# Designing a minibinder against oxepin-CoA hydrolase

The target is oxepin-CoA hydrolase / 3-oxo-5,6-dehydrosuberyl-CoA semialdehyde dehydrogenase from Bacteroidota.

Target sequence: MIAIDNIEETIGRLNTLSPDTKPLFGMMTPQHMVEHLTMTIKASSGKFPVPQRSTPEEAEAAKARLIYSDAEVPQGLKSPLMGEGLPEYVHPNLDGAINELKGELEYFENYYGQNPEAKHVQPRLGPLSHDEWKIFHGKHFKHHFKQFGLE

Starting minibinder, 73 residues: MSLSELSKEEAEKEIDKIVEEVVKELKEEKGFSDKEIKEILYFILFDLFDSYDNYFGFANYVNKKAKRALKKQ

All structures and binding effects described here are computed rather than measured.

## Helices 2 and 3

What does Asp53→Glu do in the binder's third helix? Predicted binding is unchanged from the parent, meaning the best design so far. The longer acid still lies against the target's Phe25 and Gln75 and keeps the hydrogen bonds to Gly76 and Gln147. Bonds to target Met27 and His143 disappear, as do the contacts of binder Asn54, at no evident cost. Asp53 stays.

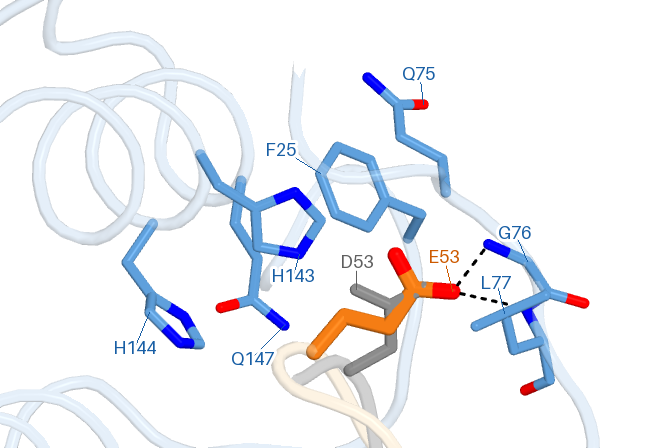
Asp53→Glu, with the old side chain in gray, the new one in orange and target residues, including Phe25, Gly76 and His143, in blue. Here and below, any dashes link polar atoms that lie close in one sampled model; the text follows the consensus of the predictions, so the two can differ.

How does Phe46→Leu fare in helix 2? The swap is predicted to be harmless. Phenylalanine touches target Met28 and His36, while the smaller leucine reaches only His36. Other contacts rearrange, and a new salt bridge from binder Asp50 to target Arg124 may offset the loss. With nothing gained overall, the parent keeps Phe46.

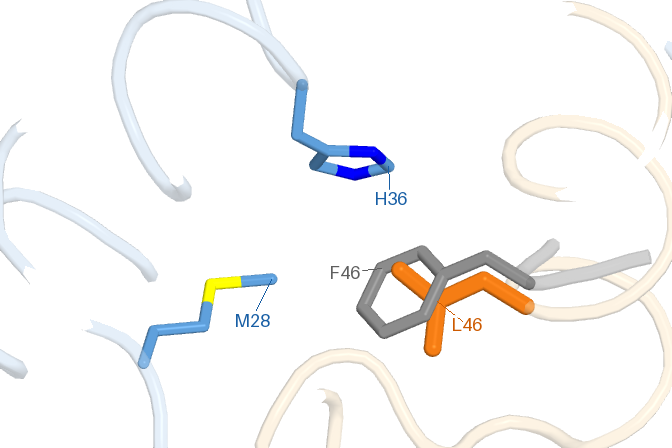
Phe46→Leu beside target Met28 and His36.

What about Phe43→Trp, one turn earlier in the same helix? The modelled interface improves. Phenylalanine sits in a largely hydrophobic patch formed by target Met39, Thr40, Ala43 and Phe48. Tryptophan keeps those partners, extends to Val50 and Pro123, and forms a hydrogen bond with Thr40. Its larger ring probably fills the site better, and it offers an NH donor that phenylalanine lacks. This variant becomes the parent.

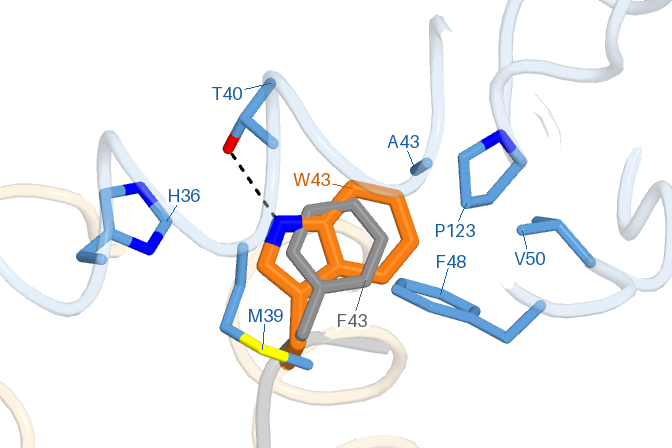
Phe43→Trp among target Met39, Thr40, Phe48, Val50 and Pro123.

What happens when Glu39→Arg reverses a charge on helix 2? Predicted binding is improved. Glutamate only rested against target Val90, whereas arginine also lies along Met39 and forms a salt bridge with Glu100. It comes close to the target's positively charged Lys42, but the new pairing and packing appear to outweigh that repulsion. Arg39 is carried forward.

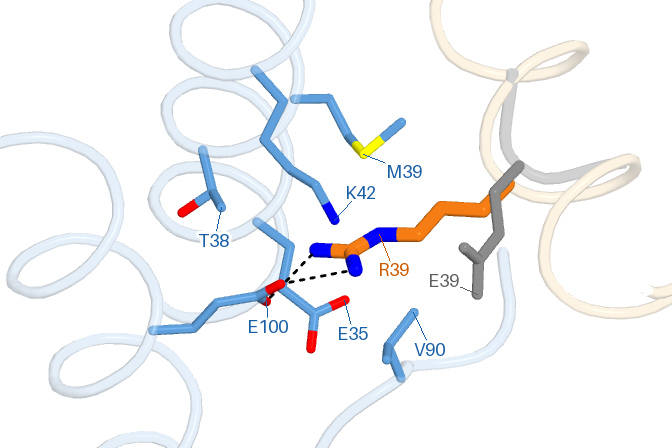
Glu39→Arg with target Met39, Lys42, Val90 and Glu100.

## The face of helix 1

How does the binder take Glu14→Pro in its first helix? The calculation disfavors it. Glutamate formed a salt bridge with target Arg53, and proline makes no lasting contact. Proline also lacks the backbone NH that a helix uses for hydrogen bonding, so the harm may come from disturbing the helix more than from losing the charge. Glu14 is retained.

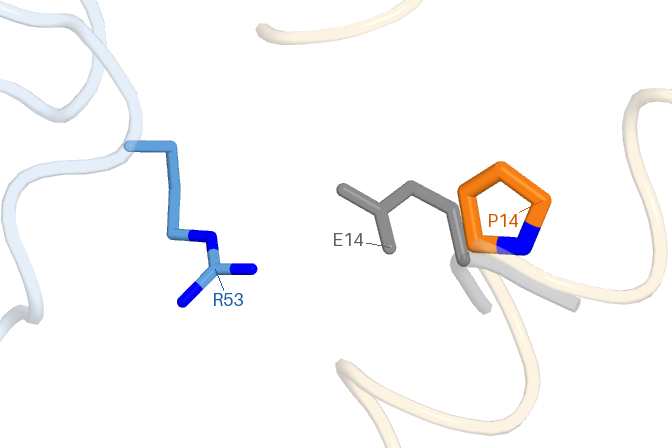
Glu14→Pro near target Arg53.

And Glu21→Phe, two turns further along? Predicted binding is reduced. This glutamate also pairs with target Arg53, and phenylalanine exchanges that salt bridge for contact with target Pro51. A ring against a proline is apparently a poor trade for charge complementarity here, and the swap is dropped.

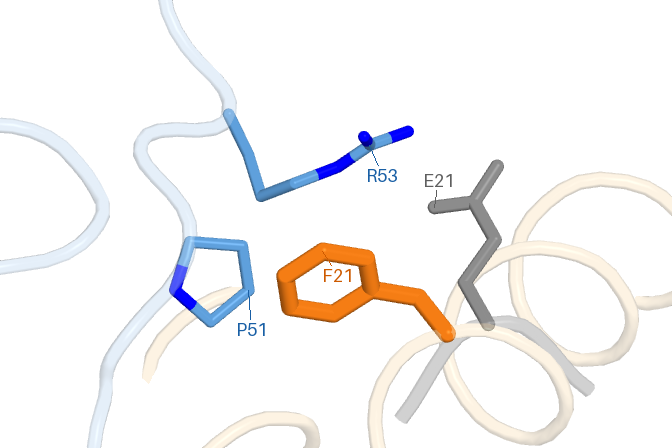
Glu21→Phe with target Pro51 and Arg53.

## Around the junction of helices 2 and 3

Does Ser51→Asp, in the binder's connecting loop, make a difference? The modelled interface is about as good as before. Serine only grazes target Ser79, and aspartate just brushes Leu77 and Ser79. The added charge finds no close partner, which probably explains the flat result. The parent keeps serine.

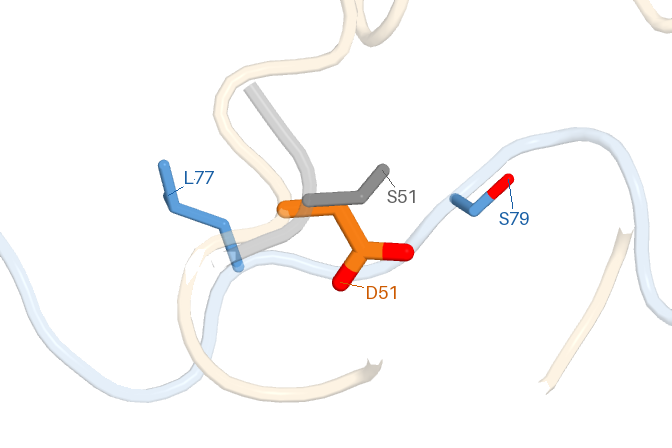
Ser51→Asp near target Leu77 and Ser79.

What comes of Asp47→Ser/Tyr52→Glu, with a swap on each side of that loop? The pair is favored by the calculation, and both swaps enter the parent. Ser47 stays against target Pro123 but gives up aspartate's links to Gln122 and Arg124.

Binder position 52 changes partners entirely. Tyrosine touched target Val73 and His140 and hydrogen-bonded to Arg124. Glutamate instead settles against Gly26 and Met28, bonding to the backbone of Met27 and Met28 and to Gln147. Backbone NH groups in a loop make good partners for a carboxylate, so this is a plausible source of the gain, although neither swap is tested alone.

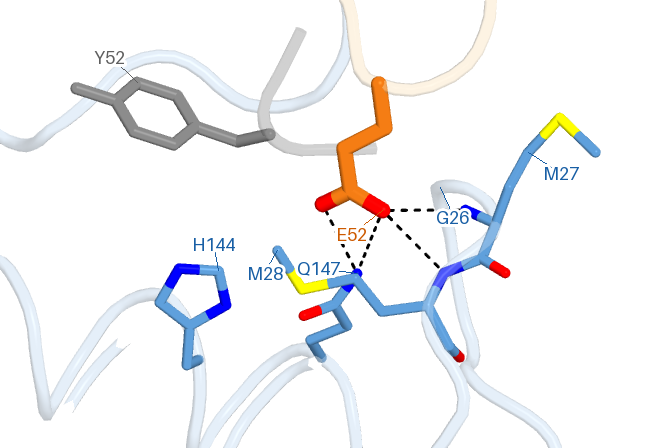
Tyr52→Glu with target Gly26, Met27, Met28 and Gln147, the old binder overlaid on the new pose.

Where does Ser47→Tyr/Phe56→Asp, spanning the same helices, lead? The modelled interface deteriorates. Tyr47 leaves target Pro123 for His36 and Phe136 and bonds to Thr40 and His140. Phe56 had covered target Met27, Met28, Leu86 and Pro87, but aspartate touches only Met82. The binder also shifts, and its Glu52 loses its bonds to the target backbone. Taking a ring off a hydrophobic patch is a likely cause, though the bulky tyrosine could contribute. Neither swap is kept.

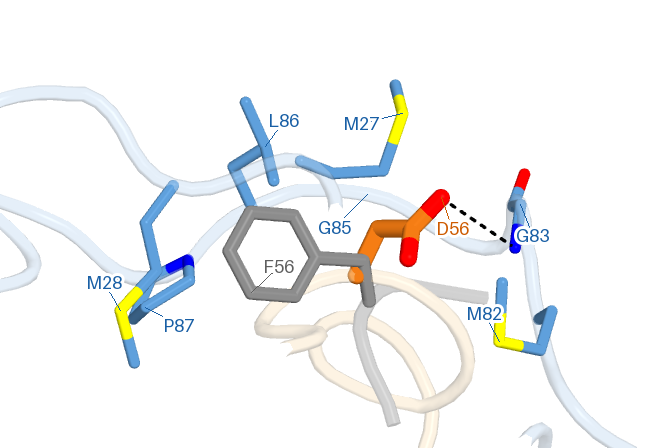
Phe56→Asp with target Met27, Met28, Met82, Leu86 and Pro87.

## Along the target's loops

What is the effect of Lys30→His at the end of helix 1? Predicted binding holds steady. Lysine barely reaches target Pro49, and histidine sits more closely against it, but binder Glu25 loses its own contact with that proline. The changes may simply cancel, and the parent stays as it is.

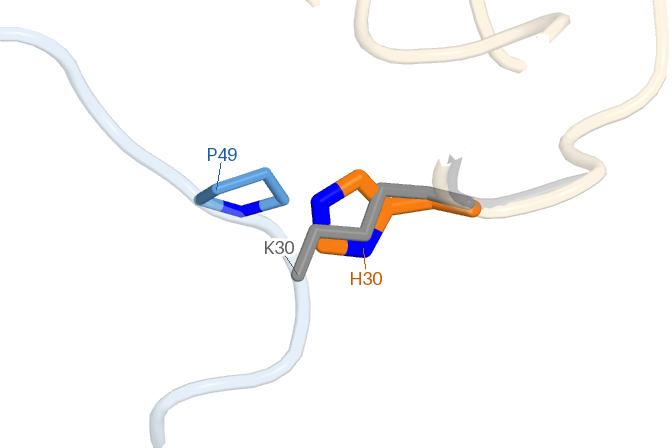
Lys30→His beside target Pro49.

How does Phe49→Val play out in the loop after helix 2? It is predicted to be harmful. The direct contacts say little about why, since phenylalanine only skims target Arg124 and valine only skims Ser79. However, binder Glu52 loses its hydrogen bonds to the backbone of target Met27 and Met28. The β-branched valine may reshape the loop that positions this glutamate. Phe49 remains.

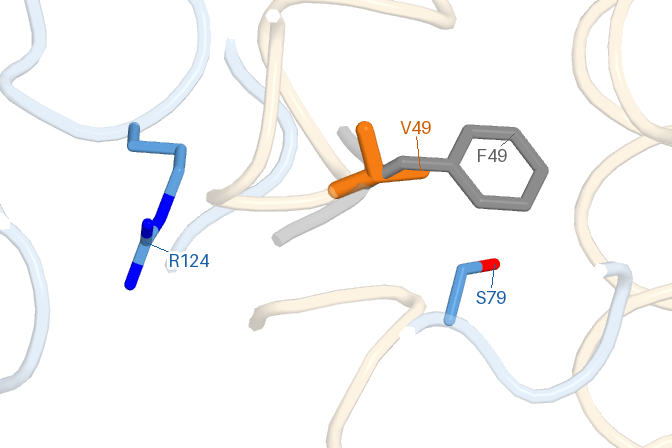
Phe49→Val near target Ser79 and Arg124.

What does the calculation make of Phe58→Leu in helix 3? The variant is disfavored. Phenylalanine rests on target Leu81, which the smaller leucine hardly reaches. That loss of hydrophobic contact seems to matter more than a new hydrogen bond from binder Asn54 to target Ser79. The parent keeps Phe58.

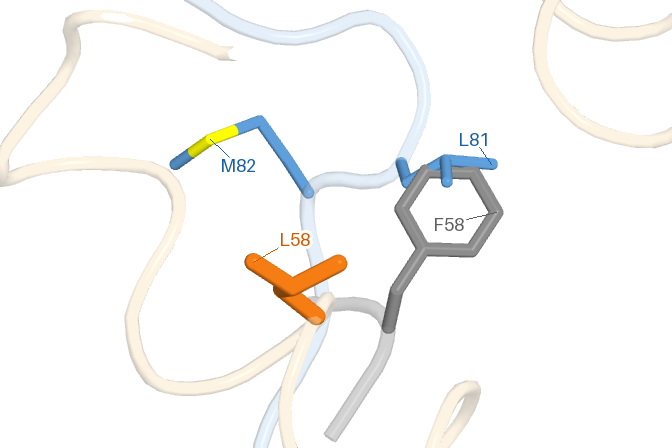
Phe58→Leu with target Leu81 and Met82.

What follows from Leu6→Phe/Lys8→Arg/Ile18→Leu, in helix 1 and the loop before it? Together they leave predicted binding essentially unchanged. Position 6 has no steady target contact in either form, Arg8 just brushes target Leu81, and Leu18 lies against target Arg53 as isoleucine did. Binder Glu14 loses its salt bridge with no net penalty, which suggests that the earlier proline did more than remove a charge. These swaps are not adopted.

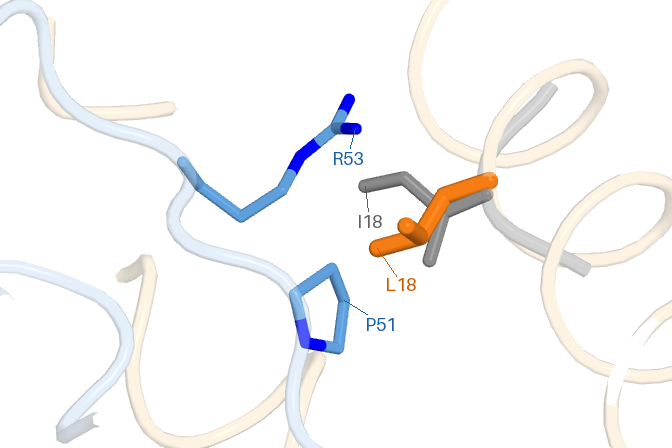
Ile18→Leu with target Pro51 and Arg53.

## Across the helical binding face

How does Trp43→Ile/Asp53→Tyr, in helices 2 and 3, compare with the parent? Predicted binding is sharply reduced. Of tryptophan's broad set of target partners, isoleucine retains only Met39, and the hydrogen bond to Thr40 is gone. Tyr53 touches target Gly76 where aspartate touched Met27, and binder Glu52 loses its bond to the Met27 backbone. Underfilling the tryptophan's site probably explains much of the damage, but the swaps cannot be separated. Both are discarded.

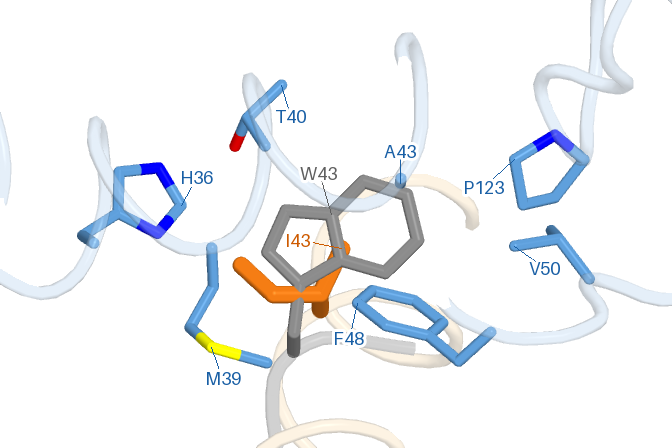
Trp43→Ile among target Met39, Thr40, Phe48, Val50 and Pro123.

What happens with Ala59→Phe on helix 3? The swap is predicted to be helpful. Alanine's methyl group reaches only target Pro87, while the ring spreads across Gly85, Leu86 and Pro87. Glycine and proline offer surfaces that suit an aromatic face, so Phe59 likely extends the hydrophobic contact made by binder Phe56. It joins the parent.

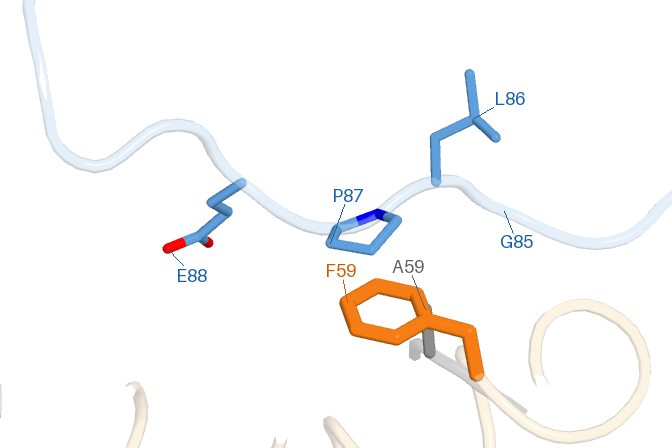
Ala59→Phe beside target Gly85, Leu86 and Pro87.

What if Arg39→Gln/Glu52→Lys alters the charges on helices 2 and 3? The modelled interface deteriorates badly. Gln39 keeps target Val90 but loses Met39 and the salt bridge with Glu100. Lys52 cannot accept the hydrogen bonds that glutamate received from the target's Met27 backbone and Gln147, and it ends up loosely beside His140, His143 and His144. Either loss could contribute, and the parent is left as it was.

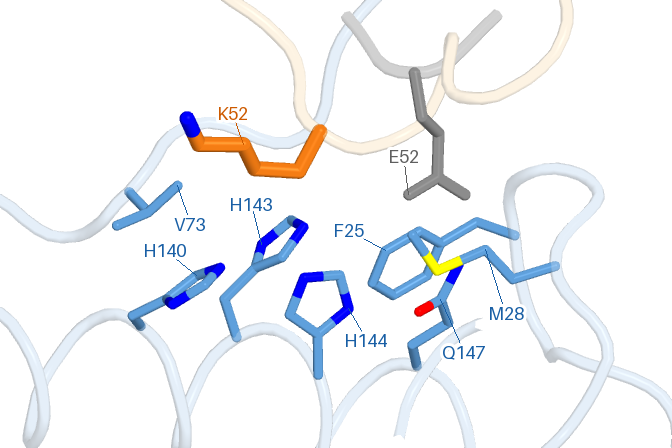
Glu52→Lys with target Met28, His140, His143, His144 and Gln147.

How does Lys30→His/Ile37→Val/Arg68→Glu, with a swap in each helix, turn out? Predicted binding is improved, and all three are carried forward. The contacts do not explain why. Both lysine and histidine at position 30 touch target Pro49 here, and positions 37 and 68 have no steady target contact before or after. Lys30→His alone made no difference in an earlier parent, so an indirect effect on the binder's fold or overall charge is possible.

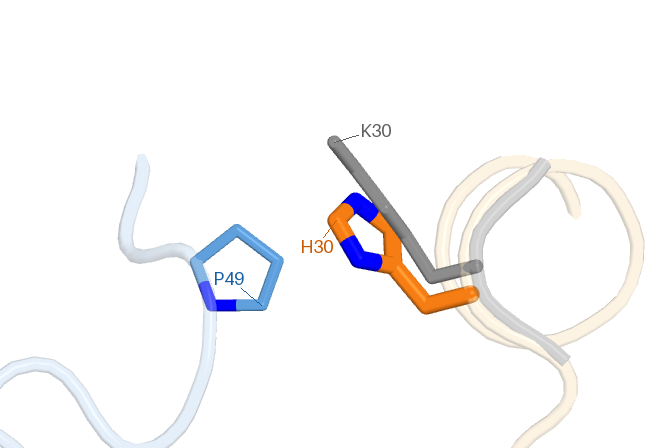
Lys30→His next to target Pro49.

What results from Phe32→Asn/Glu52→Tyr, which changes the loop after helix 1 and restores the starting tyrosine in helix 3? The calculation strongly disfavors it. Phe32 lay against target Phe48 and Pro49, whereas the small, polar asparagine scarcely reaches Pro49. Tyr52 gives up glutamate's hydrogen bonds to target Met27, Met28 and Gln147 and only grazes His140 and His144. The binder shifts on the target, perhaps because two separate anchors loosen at once. The variant is set aside.

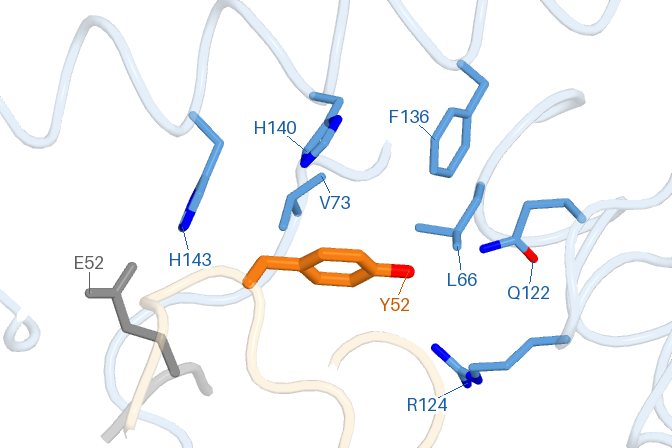
Glu52→Tyr with target Val73, Arg124, His140 and His143, the old binder overlaid on the new pose.

## The whole interface

The best design carries Lys30→His/Ile37→Val/Glu39→Arg/Phe43→Trp/Asp47→Ser/Tyr52→Glu/Ala59→Phe/Arg68→Glu. Its predicted binding is far better than that of the starting design, and its interface is modelled with confidence.

Final sequence: MSLSELSKEEAEKEIDKIVEEVVKELKEEHGFSDKEVKRILYWILFSLFDSEDNYFGFFNYVNKKAKEALKKQ

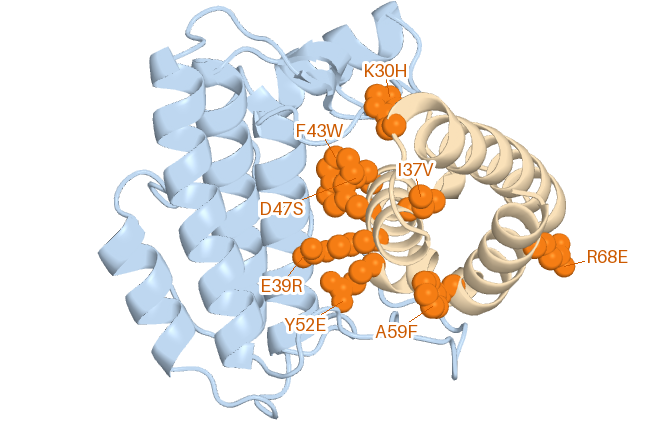
The final complex, with the target in pale blue, the binder in pale orange and side chains that differ from the start as orange spheres.

The predictions favor a binder that covers this target's hydrophobic patches with aromatic rings. Tryptophan at binder position 43 fills the site around target Met39, Phe48 and Pro123 while bonding to Thr40. Phenylalanines at 56 and 59 cover target Leu86 and Pro87, and another at 32 lies against Phe48 and Pro49.

They also favor charged side chains with specific partners: arginine at 39 for target Glu100, glutamate at 21 for target Arg53, and glutamate at 52 for target Gln147 and the backbone of Met27 and Met28. The evidence for positions 32, 52 and 56 comes from paired swaps and is less direct.

By the same calculations, it is best to avoid proline at position 14, smaller or polar replacements for those rings, and changes that pull Glu52 away from the target's backbone. Binder Phe49 and Phe58 are worth keeping too, because shrinking either reduces predicted binding even though they touch little of the target.